# Shaping a minibinder against a DUF86 protein

Target, a DUF86 domain-containing protein from Chloroflexota: MSPRNWQLRIKDMILCCENIQNFTSSSNFDEFLNDPKTIRAVAFELSTLGEAVRALPEDIKNRHSEIPWEKIQGIRNVLIHEYFRLDEEIIWKTVQQDIPNLKSLLEYIDLDK

Starting minibinder, 94 residues: SREKREFKRGIRRAFERIFGDDDEEELLDEIEDLVDDFFEDGLDSDDFIDRLAAIIRRFARERAGDGEDVRLLIRLYLEILDLFVEVVRERRRQ

Predicted complex (target, then binder):
């Protein structure tokens, strides 16, 4: 039962990317800065992405080395820590620079293998 | 190893760009020790990421009243993660 969970985690990661894009698609940076509910929702989705990567089997990550697994996993460590204040610019840059490519790469994974 | 030396060199360059002439030798030493643990002691990638964050978090705790210092630490963390992605990616190709 557990070995098939990696396909579900990939689907969950794609959904996280879709949610992030839906939350931010009609906003510029200034509008984002003035929307604390959206900022927290995006930070939650980014943290969920990192948790999903941590849970993926290593052989899946080895087969898809074009995906920057360690960056995705590690970014959550600076999003919600008590000594690292939420940095809206870091969150915004991650959304703009990394999420579209990550979604595309995840969508190319063959879930039937 | 060449891979370890190249990773350490990248970290030192990022450190110099971010901190310049600041005397943060203790931070650099701890990070380089962690790199040694990764290459020599079989530390896996999850543990490397978590321990790197713990180092950065400890130094940020001491500087919690100075937002600029904390931002520089976050920048260092993210730049090291970018370098680490390439280290792991190269191992997967070998």
């Amino acid at each position: 039962m557990s070995p098939r969970n990696w396909q579900l985690r990939i689907k969950d990661m794609i959904l996280c990317c879709e949610n992030i894009q839906n939350f931010t698609s009609s906003s510029n940076f200034d509008e984002f800065l003035n929307d604390p509910k959206t900022i927290r929702a995006v930070a939650f989705e980014l943290s969920t992405l990192g948790e999903a990567v941590r849970a993926l089997p290593e052989d899946i990550k080895n087969r898809h080395s074009e995906i920057p697994w360690e960056k995705i996993q590690g970014i959550r460590n600076v999003l919600i820590h008590e000594y690292f204040r939420l940095d809206e610019e870091i969150i915004w840059k991650t959304v703009q620079q990394d999420i579209p490519n990550l979604k595309s790469l995840l969508e190319y994974i063959d879930l039937d293998k | 190893s060449r891979e370890k030396r190249e990773f350490k060199r990248g970290i030192r360059r990022a450190f110099e760009r971010i901190f310049g002439d600041d005397d943060e030798e203790e931070l650099l030493d701890e990070i380089e020790d962690l790199v040694d643990d990764f290459f020599e002691d079989g530390l896996d990638s999850d543990d490397f990421i978590d321990r790197l964050a713990a180092i950065i978090r400890r130094f940020a705790r001491e500087r919690a009243g100075d937002g600029e210092d904390v931002r520089l630490l976050i920048r260092l963390y993210l730049e090291i993660l970018d370098l680490f992605v390439e280290v792991v990616r190269e191992r997967r190709r070998q």

The site is largely helical. It runs from a charged patch (target E58, K61, E70) past G74 and V78 to a loop bearing H81, Y83 and F84. Binder helices 3 and 4 lie against it. All structures and binding changes here come from computation, not experiment.

Each step makes substitutions in the template, the best binder so far.

## 1. A53P/R92K

A53P/R92K in the binder is expected to lower affinity sharply. A53 rests on target N77, while R92 forms salt bridges with target E58 and E70. No reliable pose emerges. Proline may distort helix 3, and lysine may not span both carboxylates.

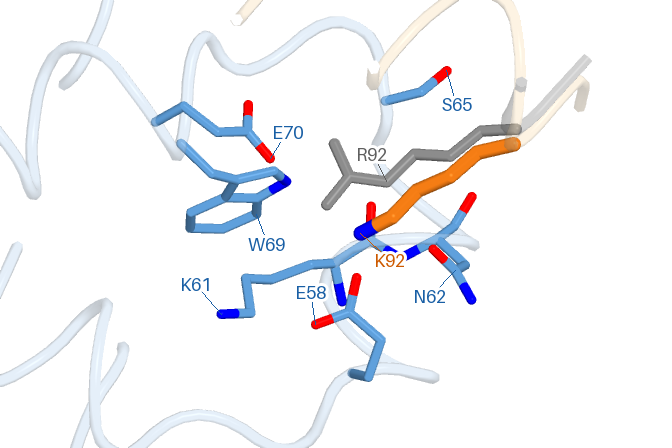
R92K overlaid on the template's pose near target E58 and E70, with the old side chain gray, the new orange and target residues blue. In every panel, a dashed line is a polar contact in that particular model; the discussion ignores those that don't recur across predictions.

## 2. R71L/V85A

With R71L/V85A, the binder is expected to bind far less tightly. Its placement is uncertain, but leucine cannot keep R71's salt bridge to target D87, and alanine offers less surface than V85 to target P68, E70 and K71.

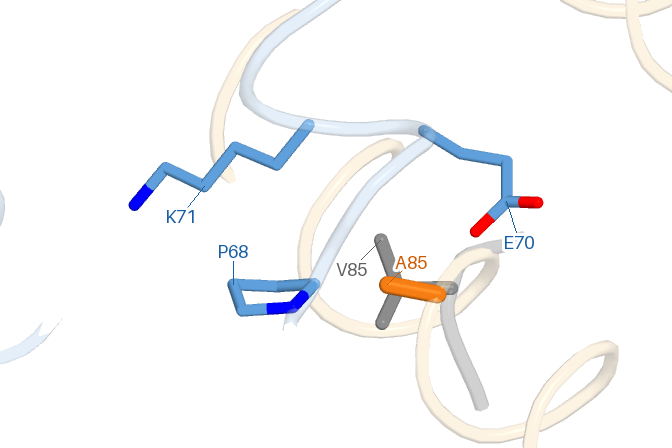
V85A beside target P68, E70 and K71.

## 3. D46Y/R92V

Judged against the template, the D46Y/R92V variant's predicted hold is much looser, with no dependable docking. Bulky tyrosine replaces an aspartate that hydrogen-bonds to target Q73, and valine lacks R92's reach and charge.

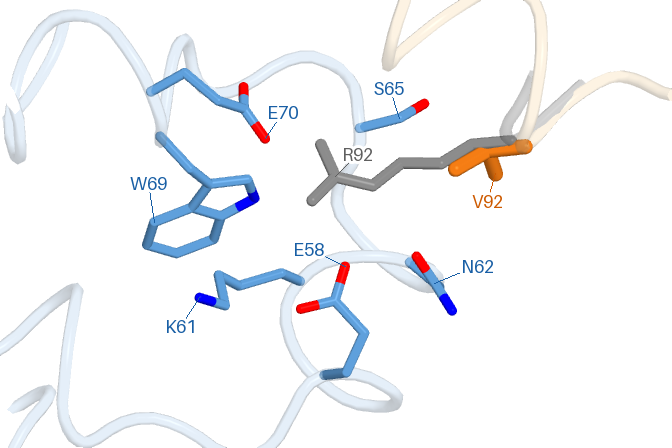
R92V overlaid on the template's pose near target E58, N62 and E70.

## 4. L78V/L81M

L78V/L81M, when placed in the template, shifts predicted binding very unfavorably. L78 lies against target I90, and L81 against target K71 and G74. The new arrangement is unresolved, but both replacements are hydrophobic, suggesting that shape also matters.

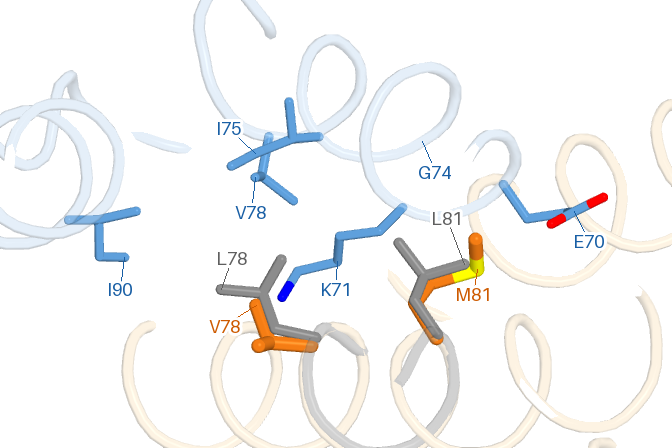
L78V/L81M overlaid on the template's pose near target K71, G74 and I90.

## 5. L81M/R92Q

Relative to the template, L81M/R92Q seems to strongly disfavor the modelled complex, which has no trustworthy pose. Neutral glutamine cannot form R92's salt bridges, though L81M may share the cost.

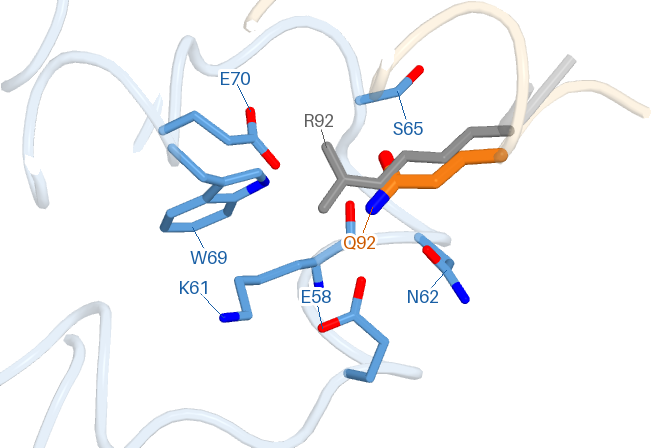
R92Q overlaid on the template's pose near target E58, N62 and E70.

## 6. A53L/L81F

A53L/L81F is expected to lower affinity greatly. Both side chains grow, facing target N77 and G74 respectively. Crowding is plausible, since glycine lets a partner approach closely, but the docking is too uncertain to show it.

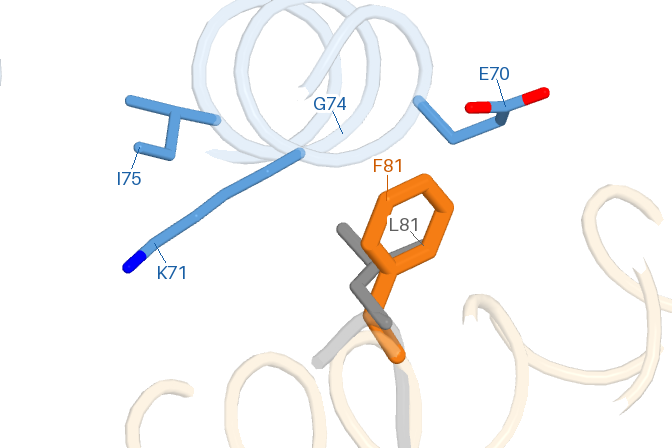
L81F beside target K71 and G74.

## 7. A53N/F84L

With A53N/F84L, the binder is expected to bind much less tightly and finds no convincing placement. Asparagine adds polar bulk against target N77, while leucine removes the binder ring that lies on target E70. Either could be responsible.

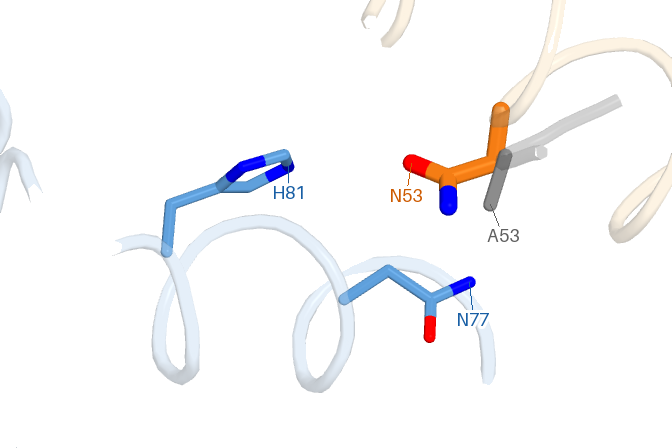
A53N beside target N77 and H81.

## 8. R57I/E62R

Against the template, the R57I/E62R variant's predicted hold is firmer. R57 hydrogen-bonds to target H81, whereas I57 only grazes target N77 and E82. Position 62 makes no lasting contact either way, and binder Y77 stops leaning on target N77. These contacts do not explain the gain. This variant becomes the template.

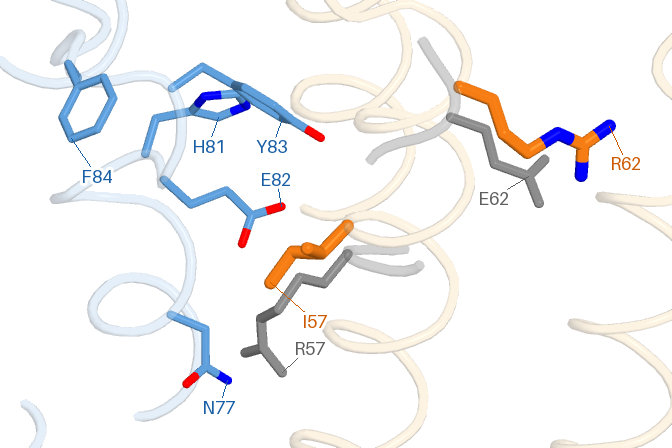
R57I/E62R with target N77, H81 and E82.

## 9. A64V/R92N

A64V/R92N, placed in the new template, shifts predicted binding very unfavorably. Loop position 64 has no steady target contact before or after. N92 still hydrogen-bonds to target N62 but loses the salt bridges to target E58 and E70, a likely cost. Binder I74 and V85 also lose some packing.

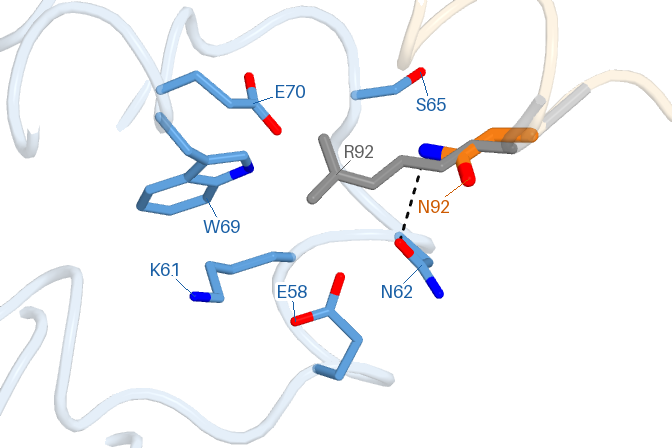
R92N beside target E58, N62 and E70.

## 10. I49L/V88M

Relative to the template, I49L/V88M seems to favor the modelled complex. The partners stay the same: target E70 and Q73 for position 49, and target E70 for 88. Binder D50 takes over from Y77 in hydrogen-bonding to target N77, and binder I74 trades target V78 for D87. Both new side chains lack β-branching, which may suit their helices. The pair is carried forward.

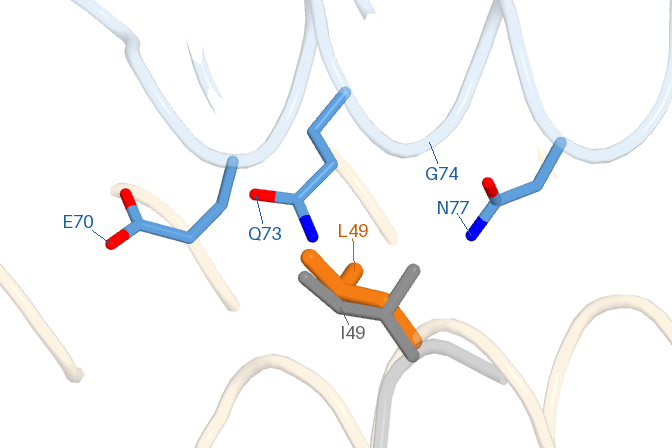
I49L beside target E70, Q73 and N77.

## 11. D46E/I57M

D46E/I57M is expected to lower affinity. E46 exchanges the hydrogen bond to target Q73 for a salt bridge with target R54. I57 by now nestles against target V78, H81 and F84, and methionine loses the last of these. Binder A53, A60 and R61 also shed packing, which new salt bridges elsewhere apparently fail to offset.

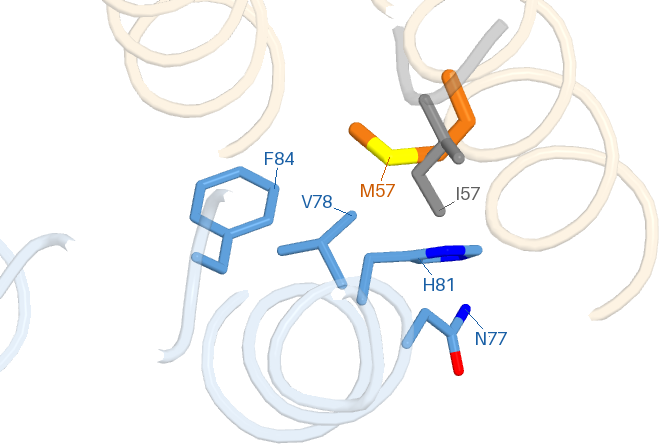
I57M beside target V78, H81 and F84.

## 12. L49D/L78K

With L49D/L78K, the binder is expected to bind far less tightly, and its position is unresolved. Aspartate would face the like charge of target E70, and lysine would meet nonpolar target I90. Both are probably poor settings for these charges.

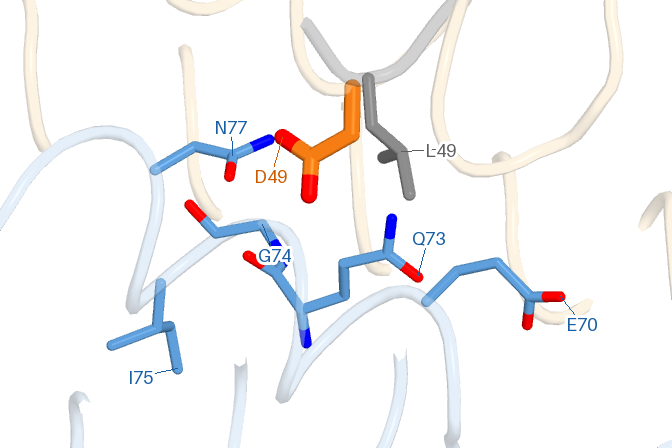
L49D overlaid on the template's pose near target E70 and Q73.

## 13. R61E/R89Q

Judged against the template, the R61E/R89Q variant's predicted hold is firmer. R61 lies on target Y83, whereas E61 rests on target H81 and hydrogen-bonds to it, perhaps the source of the gain. Q89 keeps the hydrogen bond to the backbone of target S65 but gives up that to E66. Both substitutions join the template.

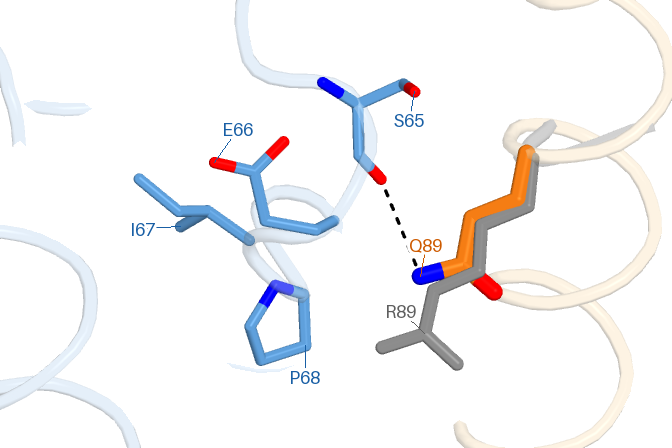
R89Q beside target S65 and E66.

## 14. R71E/R92E

R71E/R92E, placed in the template, shifts predicted binding unfavorably. R71, now salt-bridged to target E89, gives way to a glutamate with no steady partner. E92 touches target N62 and S65 but loses the bridges to E58 and E70. Acidic neighbors probably suit neither glutamate, yet the loss is milder than with earlier pairs altering R92, so charge is not the whole explanation.

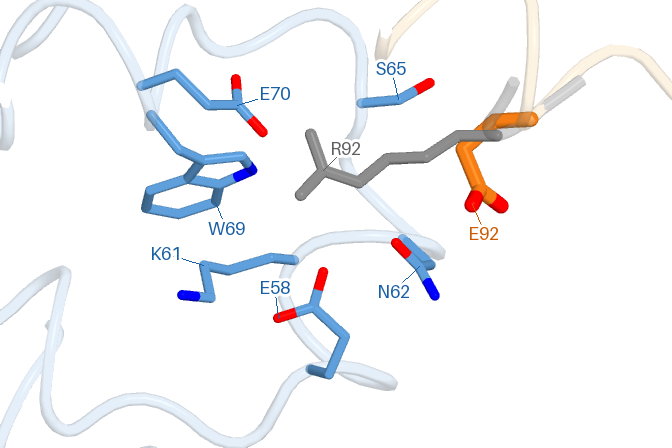
R92E beside target E58, N62, S65 and E70.

## 15. I57N/Q89K

Relative to the template, I57N/Q89K seems to disfavor the modelled complex. Polar N57 contacts target H81 and Y83, leaving hydrophobic V78 and F84. K89 lies against target E66 without the bond to S65's backbone, and binder E61 loses its hydrogen bond to target H81.

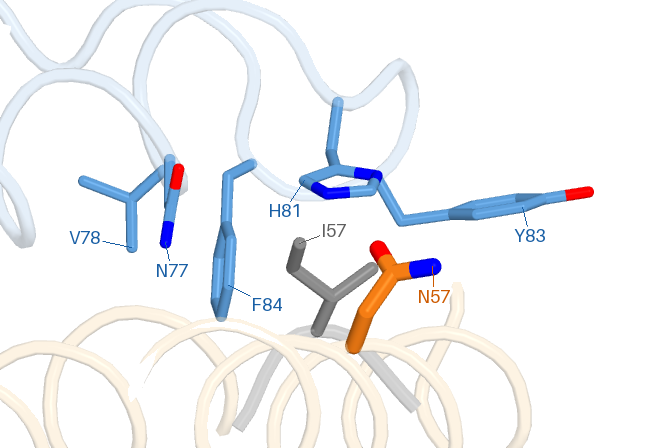
I57N beside target V78, H81, Y83 and F84.

## 16. L49M/Q89I

L49M/Q89I is expected to lower affinity sharply. M49 keeps leucine's partners, target E70 and Q73, but I89 only brushes target S65 and E66. Its side chain cannot donate a hydrogen bond to that backbone, which may explain part of the drop.

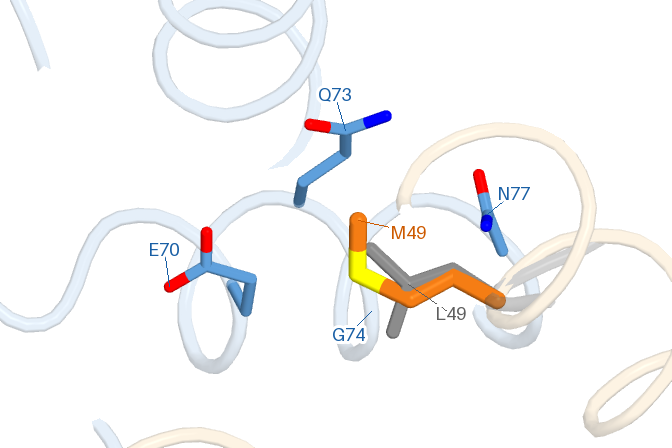
L49M beside target E70 and Q73.

## 17. A53E/M88H

With A53E/M88H, the binder is expected to bind far less tightly, with no credible pose. Glutamate may be too large beside target N77, and rigid, polar histidine may fit against target E70 less well than methionine.

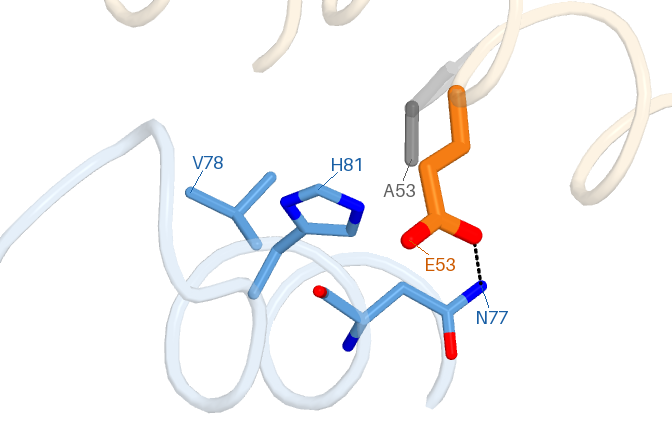
A53E beside target N77, V78 and H81.

## 18. D50L/Y77H

Against the template, the D50L/Y77H variant's predicted hold is much looser. L50 scarcely reaches target N77, losing aspartate's hydrogen bond there and its salt bridge to target R54. The shorter H77 still touches target V78 but loses tyrosine's packing and backbone hydrogen bond at target G74. Binder E61's bond to target H81 also disappears.

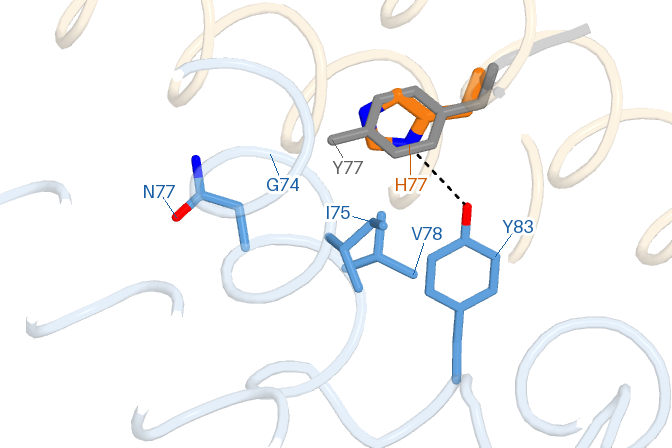
Y77H beside target G74 and V78.

## What this target wants

The best design comes from step 13 and carries I49L/R57I/R61E/E62R/V88M/R89Q. Its modelled interface is confident, and it is predicted to bind far better than the start.

Final binder: SREKREFKRGIRRAFERIFGDDDEEELLDEIEDLVDDFFEDGLDSDDFLDRLAAIIIRFAERRAGDGEDVRLLIRLYLEILDLFVEVMQERRRQ

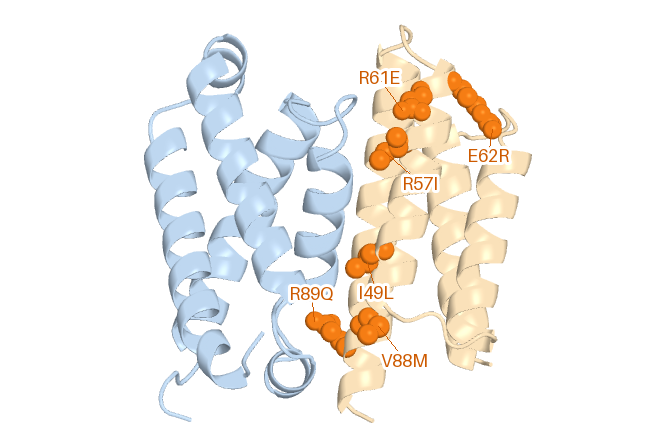
The final complex, with the target pale blue, the binder pale orange and side chains that differ from the start as orange spheres.

Substitutions always came in pairs, so preferences at single positions are inferences.

The predictions favor a largely hydrophobic center. Binder I57 meets target V78, H81 and F84, a ring also covered by binder I56, A60, V70 and I74. Binder L78 meets target I90, and L81 lies over target G74. Binder L49, F84, V85 and M88 gather around target E70.

They also favor well-matched polar groups. Binder R92 bridges target E58 and E70, D50 pairs with target R54, and D82 with target K71. Hydrogen bonds join binder D46 to target Q73 and binder E61 to target H81, while binder Y77 and Q89 bond to the target's backbone.

The predictions argue against replacing R92, putting anything larger than alanine at 53, reshaping L81, introducing charge at 49 or 78, and giving up the backbone hydrogen bonds from 77 and 89.